Designing a minibinder for a Coriobacteriia ATP-binding cassette domain-containing protein

The target is an ATP-binding cassette domain-containing protein from Coriobacteriia: MENPAFLPSRSGKENLELLASINNRIGSEQIEQVIAMVGLDPHDRRPFKKYSLGMKQRLGIAAAIMESPDIVLLDEPTNALDSSGVTMVKRVVAAQRARGATVVLTCHDREILYELADEVYAMAEGRIQSHMILKGAIKDANHA

The starting binder is: NEEEEDDFSVPFVIMRNKLPREELEELLIEAAEMRRSLRKLFRERRKREEEGGEEEEEFSRRSAIFEFAFDDKPVRFFGSDSQ

Backbone model:
């Protein structure tokens, strides 16, 4: 999936339908639901090139989650988003957690980090520099 | 030094983990390299366009979506560069 992220002349829904056709695991109703989940109108017929930067970011998040992958990686998912978009990211993460996915994101916003993270890894030069557990109980709370 | 080292400095935030610890850490290292490579590519695209390149939509040249397998599990990656 090394092509440009989305086709500029296609709507958001059309773009997600094209991406989903690769695996043929989900249909139009599921795509409409994920578009709504990220705060977009699933019936918006405007081409992607007319989307605001925040709308384009939201569509990217929808593409990442729409097929319910076991592992979701989001690189700076709050880029170009206002406070309503941050609220949407929180809701998206909650939904992925509820279905049991592993969710990893990068984020430079400290408020989001401390509000949402279970764990934080500081990375430098492709290496793990430190690891902090924020919300996790010890996995074996009864001490084996 | 004033180079691209900062592209690796952003914390990786774990919102939920079901992988064994060793596998998670391997995934994070791979993801950091992928992120570094993508951000270099985005910078090169921007530089070429400033030097007289084609007008392409800014988001498309600063974002990527990948699907790949990690330990036989499908992984979906979405990333975009900040301005």
């Amino acid at each position: 999936m090394e092509n440009p992220a989305f086709l500029p002349s296609r709507s958001g829904k059309e773009n997600l339908e094209l991406l989903a056709s690769i695996n043929n695991r989900i249909g139009s109703e599921q795509i409409e639901q994920v578009i709504a989940m990220v705060g977009l109108d699933p019936h918006d017929r405007r081409p992607f090139k007319k989307y605001s930067l925040g709308m384009k970011q939201r569509l990217g998040i929808a593409a990442a989650i729409m097929e319910s992958p076991d592992i979701v990686l989001l690189d700076e998912p709050t880029n170009a988003l206002d406070s309503s978009g941050v609220t949407m990211v929180k809701r998206v993460v909650a939904a992925q957690r509820a279905r049991g996915a592993t969710v990893v994101l990068t984020c430079h916003d400290r408020e989001i980090l401390y509000e949402l993270a279970d764990e934080v890894y500081a990375m430098a030069e492709g290496r793990i520099q430190s690891h902090m557990i924020l919300k996790g109980a010890i996995k074996d709370a009864n001490h084996a | 030094n004033e180079e691209e080292e900062d592209d690796f400095s952003v914390p990786f935030v774990i919102m939920r983990n079901k992988l064994p610890r060793e596998e998670l850490e391997e995934l994070l290292i791979e993801a950091a390299e992928m992120r570094r490579s993508l951000r270099k590519l985005f910078r090169e695209r921007r530089k070429r366009e400033e030097e007289g390149g084609e007008e392409e939509e800014e988001f498309s040249r600063r974002s990527a979506i990948f699907e790949f397998a990690f330990d036989d599990k499908p992984v979906r990656f979405f990333g975009s560069d900040s301005q």

All structures and binding changes here are computed predictions, not experimental observations.

What does F to L at position 78 do to binding? In the starting binder, our initial template, F78 lies on a strand and packs against target Q57, G60, I61 and L74. The edit is predicted to impair binding. Leucine keeps the backbone hydrogen bonds to target L73 and D75 but no longer reaches Q57, suggesting that the larger ring fills this site better.

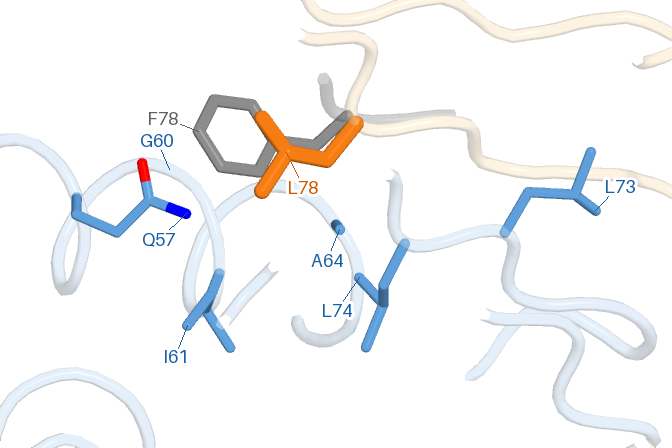
F to L at position 78 near target Q57, G60 and I61, with the old side chain gray, the new one orange and target residues blue. Here and below, any dashes link polar atoms that lie close in one sampled model; some don't hold up in repeat predictions, and the text doesn't count them.

Do E to Y at position 5 and S to T at position 80 make a stronger binder, a weaker one or neither? Binder E5 has no lasting target contact, while S80 hydrogen-bonds to target Q57 and N79. The prediction is essentially no change. Tyrosine finds no partner, and threonine bonds only to N79, so the Q57 bond appears dispensable.

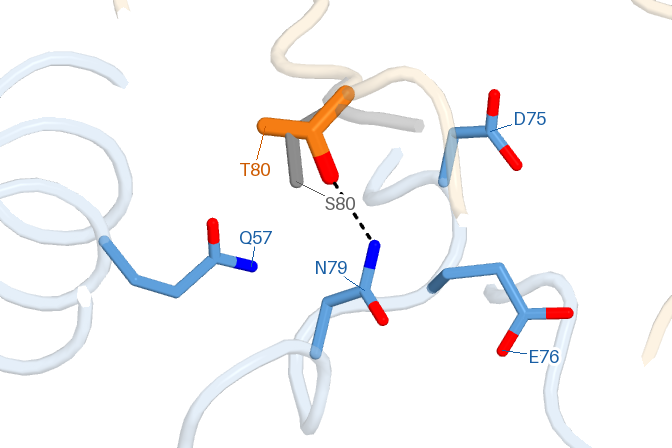
S to T at position 80, with target Q57 and N79.

How does a variant fare with F to R at position 12, L to F at 28, E to K at 33 and R to G at 35? Binder F12 packs on target T106 and M123, and L28 on V104, Y121 and M123. Binder R35 forms a salt bridge with target D75, while E33 has no steady partner. Binding is expected to be far poorer than the template's, and no reliable pose emerges. A charge in a hydrophobic patch, crowding or the lost bridge could each contribute.

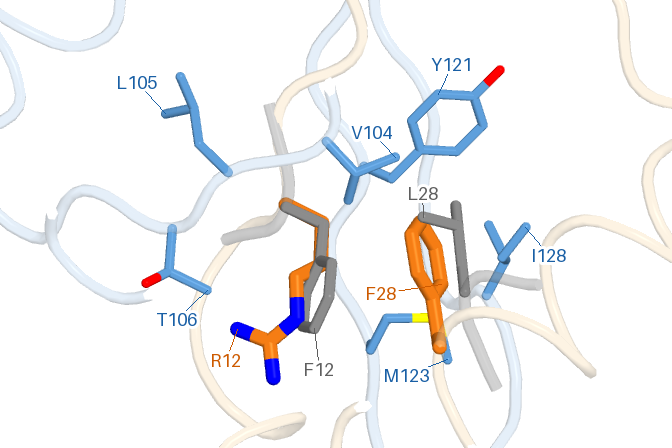
F to R at position 12 and L to F at 28, with target V104, T106, Y121 and M123.

What happens with M to I at position 15 and F to L at 66? Binder M15 sits on a strand against target V93, V103, L105 and L116, while F66 grazes target M1 and E2. Predicted binding goes up, and this variant becomes the template. Isoleucine keeps the same partners, and leucine only brushes target N3. Isoleucine's preference for strands may help, but the contacts neither explain the gain nor assign it to one edit.

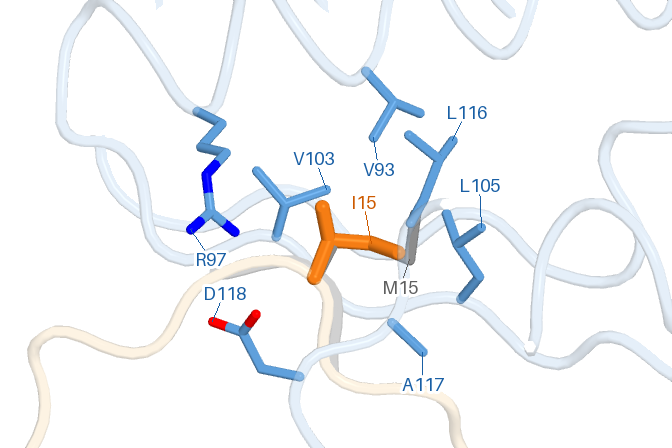
M to I at position 15 among target V93, V103, L105 and L116.

What is the effect of D to L at position 81? This binder loop residue hardly meets target N79. The edit leaves modelled binding about the same, and the template stays. Leucine is just as loosely placed, so it probably has little hydrophobic surface to bury.

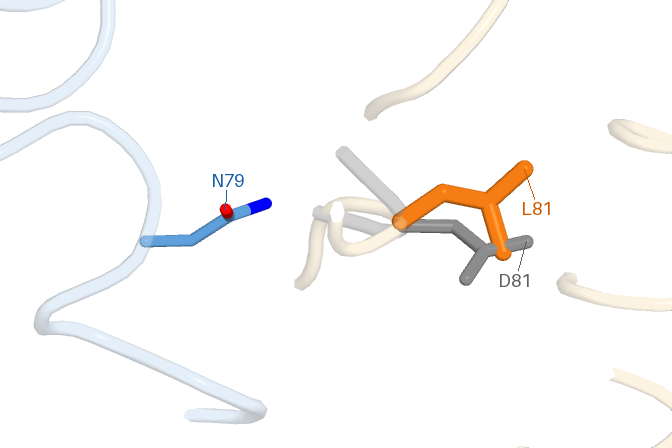
D to L at position 81 beside target N79.

Is the binder stronger or weaker with E to D at position 57? In the template, this loop glutamate rests against target P8. It is predicted to be neither. Aspartate forms a salt bridge with target K56, but other contacts come and go, and the exposed charge pair may be worth little.

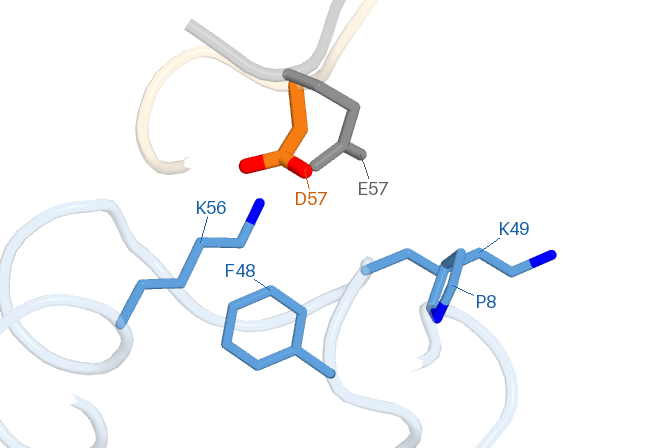
E to D at position 57, with target P8 and K56.

What should we expect from I to M at position 15, F to Q at 59, S to K at 63 and E to T at 67? Binder I15 occupies the hydrophobic site by target V93, and F59 packs on target F6, F48, L53, K56 and Q57. Binder S63 skims target N3 and A5, and E67 hydrogen-bonds to target N23. Binding is likely much impaired in the model. Methionine keeps most of its site and lysine reaches target F6, K56 and Q57, but positions 59 and 67 lose steady contact. The missing aromatic ring is a plausible cause, though it is not tested alone.

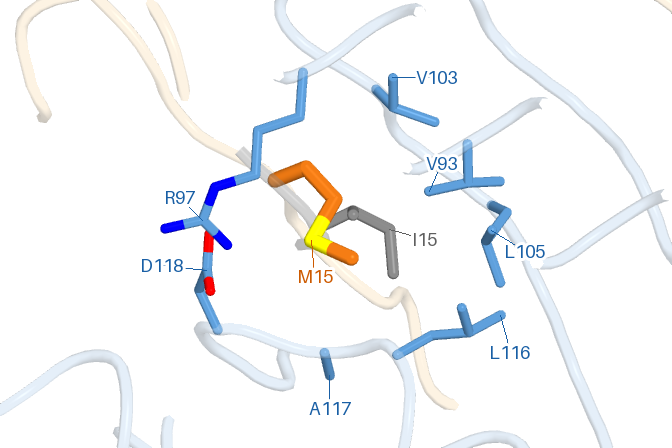
I to M at position 15, with target V93, V103, L105 and L116.

Where does binding go with V to A at position 13 and L to Q at 28? Binder V13 packs on target L113 and A117, and L28 reaches from a helix to target V104, Y121 and M123. It falls sharply in the prediction, with no dependable pose. Both edits remove hydrophobic packing, so this variant alone cannot separate them.

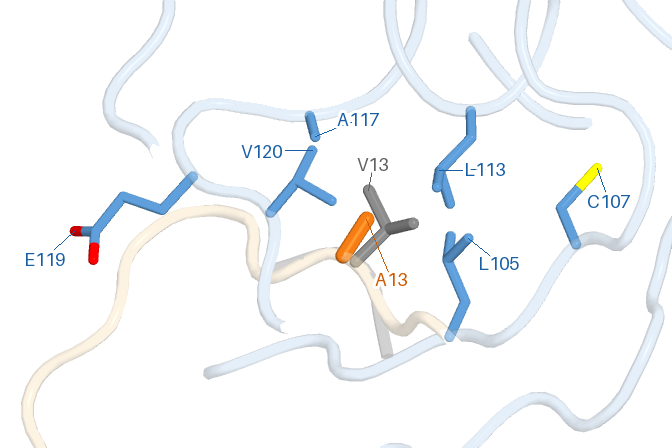
V to A at position 13, with target L105, L113 and A117.

What does L to K at position 28 do on its own? The leucine covers target V104, Y121 and M123. The edit is predicted to impair binding severely, and the complex cannot be placed with confidence. Burying a charge here is probably costly. Since the variants with phenylalanine and glutamine also fare badly, the site may need leucine's shape as well as its hydrophobicity.

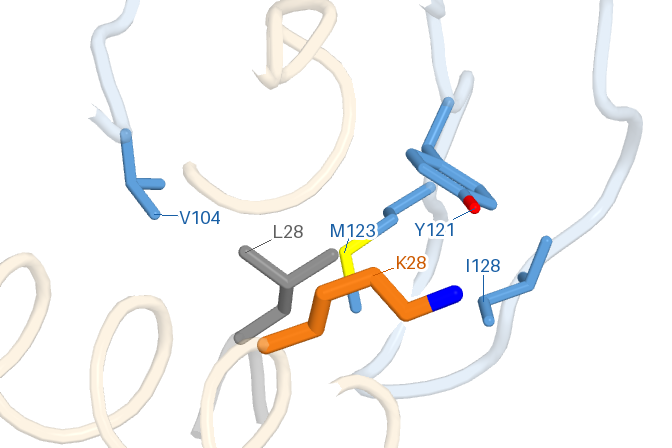
L to K at position 28, with target V104, Y121 and M123.

Do L to Q at position 27 and F to I at 59 strengthen or weaken the binder? Binder L27 lightly touches target I71 and L73, while F59 nestles among target F6, F48, L53, K56 and Q57. The result is a much weaker predicted binder. Glutamine packs on I71, but isoleucine holds no steady contact. As glutamine at 59 also loses this site, it may call for a broad ring, although the polar residue at 27 could share the blame.

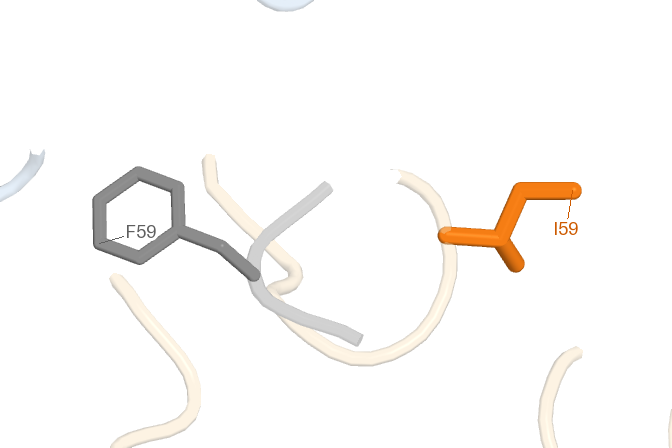
F to I at position 59, with the old binder overlaid on the new pose and no target residue near enough to draw.

How does R to K at position 45 compare with the template? This helical arginine forms a salt bridge with target E2. Expected binding is comparable, and the edit is not kept. Lysine has no lasting partner, which suggests that this bridge to the target's tail matters little.

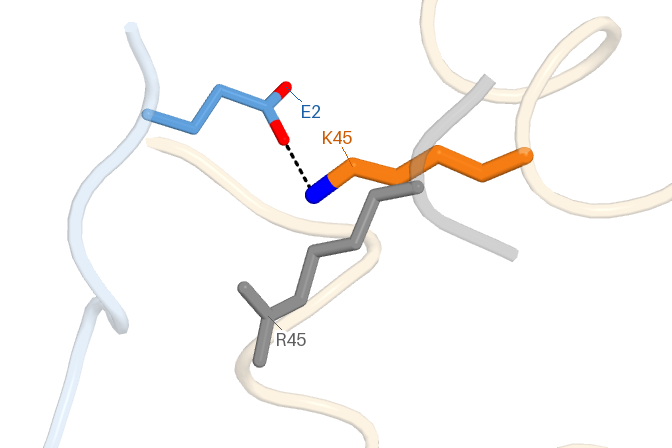
R to K at position 45 near target E2.

What happens with F to Y at position 77? This binder strand residue packs on target L73 and D75. Computed binding rises, giving a new template. Tyrosine retains that packing and adds a hydrogen bond to D75. The likely benefit is a hydroxyl that complements the acid while the ring still covers the leucine.

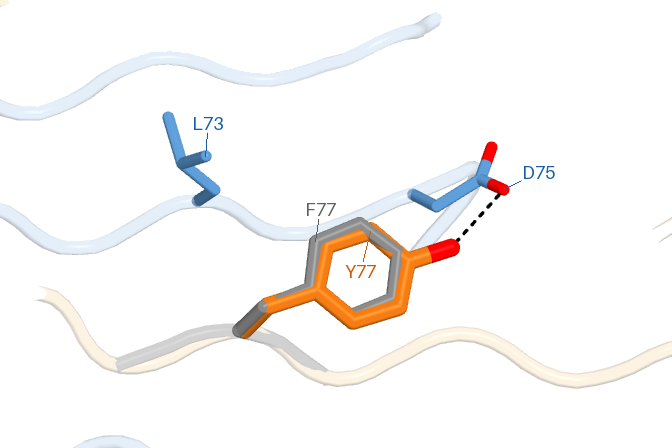
F to Y at position 77, with target L73 and D75.

How do N to V at position 17 and I to H at 65 affect binding? Binder N17 just reaches target T102, while I65 packs on target A5, F6 and A63. Together they are predicted to impair it greatly. Valine remains marginal, and histidine shifts to target P4, F6 and L19, hydrogen-bonding to the P4 backbone. A polar ring may suit this nonpolar patch poorly, or valine may strain the binder's loop.

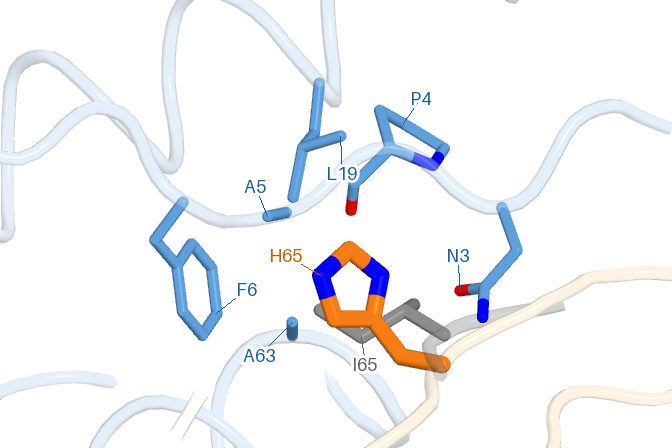
I to H at position 65, with target P4, A5, F6, L19 and A63.

Stronger, weaker or unchanged: what comes of R to F at position 16 and L to F at 27? Binder R16 lies against the like-charged target R97, and L27 packs on target I71 and L73. The binder is predicted to be stronger, and both edits enter the template. F16 packs on target R97 and G100, while F27 keeps leucine's partners. Replacing repulsion with a ring that can lie against arginine may help, as may the added bulk at 27.

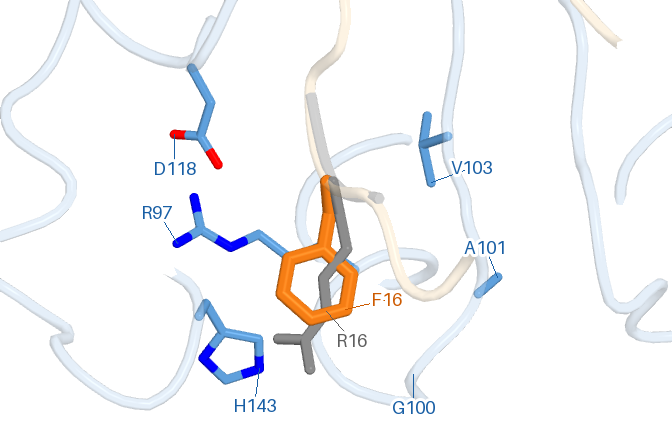
R to F at position 16, with target R97, G100 and V103.

What is the outlook for P to V at position 11, V to A at 13, R to S at 76 and Y to F at 77? Binder P11 meets target C107 and H108, and V13 packs on target L105, L113 and A117. Binder R76 packs on target A64 and P69 and bridges to target E67, while Y77 hydrogen-bonds to target D75. Modelled binding improves on the template, and all four edits carry forward. V11 now packs on L113, and A13 keeps L105 and L113. S76 retains its strand pairing and bonds to the A64 backbone, but the E67 bridge and the tyrosine's bond are gone. Valine may suit the strand better than proline, though no edit can be singled out. Alanine's tolerance here points toward position 28 in the earlier pair.

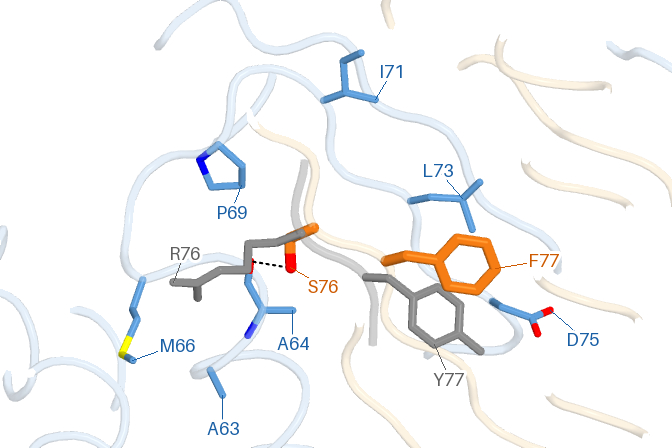
R to S at position 76 and Y to F at 77, with target A64, P69, L73 and D75.

Does binding move with S to R at position 9 and I to V at 29? Binder S9 brushes target M123 and A124, and I29 brushes target M123, G126 and I128. It stays put in the prediction, as does the template. Arginine packs on A124 and valine hardly touches the target, so both positions seem peripheral.

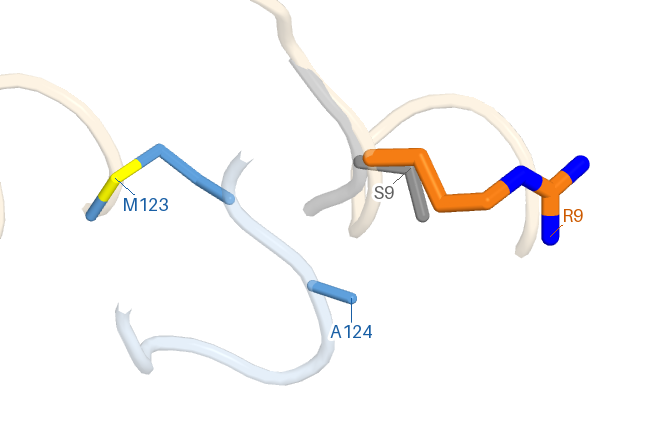
S to R at position 9, with target M123 and A124.

What do V to W at position 11 and I to F at 15 do? Binder V11 rests on target L113, and I15 on target V93, V103, L105, L116 and A117. They impair predicted binding. Tryptophan extends to target V120 and A122, and phenylalanine keeps its packing partners but loses the backbone bond to target R97. Binder A13 also loses its packing, hinting that the bulky rings prop the strand away.

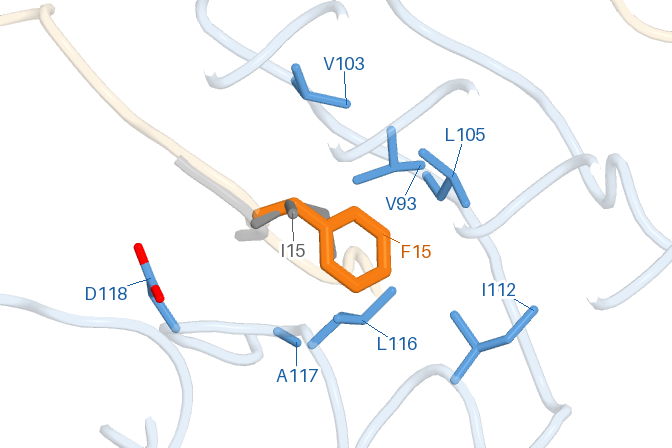
I to F at position 15, with target V93, V103, L105 and L116.

Is the binder stronger or weaker with F to V at position 8 and F to N at 78? Binder F8 packs on target E125 and G126, and F78 on target Q57, G60 and I61. It is predicted to be far weaker. Valine makes only glancing contact, and asparagine keeps just the backbone bonds. This fits the earlier sign that position 78 needs its ring, though losing F8 may also hurt.

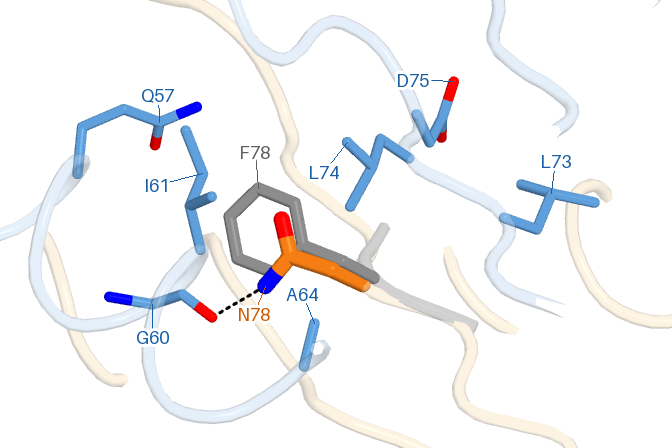
F to N at position 78, with target Q57, G60 and I61.

How does a variant compare with S to L at position 9, F to E at 27, K to W at 73 and F to M at 77? Binder S9 grazes target M123 and A124. Binder F27 packs on target I71 and L73, K73 on D70 and I71, and F77 on L73. Expected binding is far below the template's. Glutamate holds only I71, and the other new side chains make slight contact. Uncovering the hydrophobic target L73 and placing a charge nearby probably contributes.

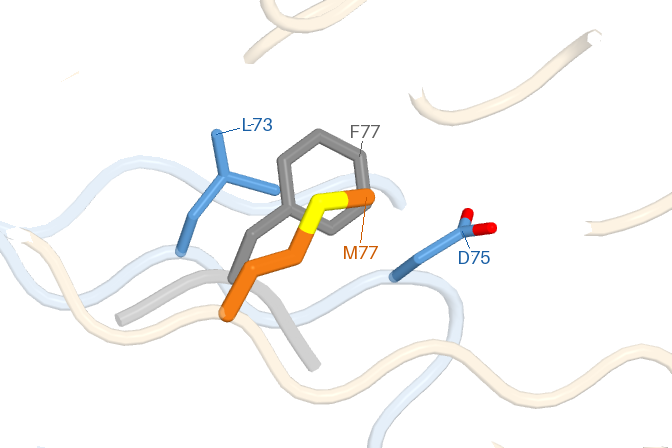
F to M at position 77, with target L73 and D75.

The best design overall has V11, A13, I15, F16, F27, L66 and S76 in place of the starting residues, and is predicted to bind far better than the start: NEEEEDDFSVVFAIIFNKLPREELEEFLIEAAEMRRSLRKLFRERRKREEEGGEEEEEFSRRSAILEFAFDDKPVSFFGSDSQ

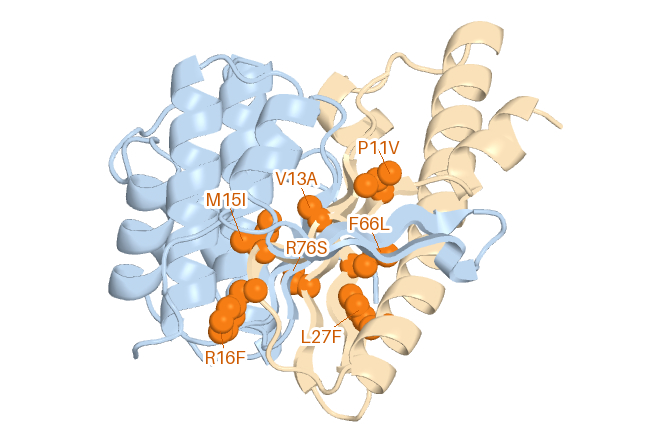
The final complex, with the target pale blue, the binder pale orange and the changed side chains as orange spheres.

What does this target want from a binder? The predictions favor backbone pairing with its strands, supported by well-fitted hydrophobic side chains. Binder positions 10 to 16 run along target V103, L105 and E119 to M123, while positions 74 to 80 pair with target D70 to D75. The clearest preferences are leucine at 28, against target V104, Y121 and M123, and phenylalanine at 78, against target G60 and I61. Tyrosine at 77 also helps when tested alone, although the best design does without it.

Combined edits give more tentative support to phenylalanine at binder positions 8, 12, 16, 27 and 59, isoleucine at 15 and 65, and compact residues at 11 and 13. The predictions argue against polar or charged residues in these hydrophobic patches, against shrinking the rings at 59 and 78, and against enlarging 11 and 15 together. Edits at edge positions such as 45, 57 and 81 barely move predicted binding, even when a salt bridge is gained or lost.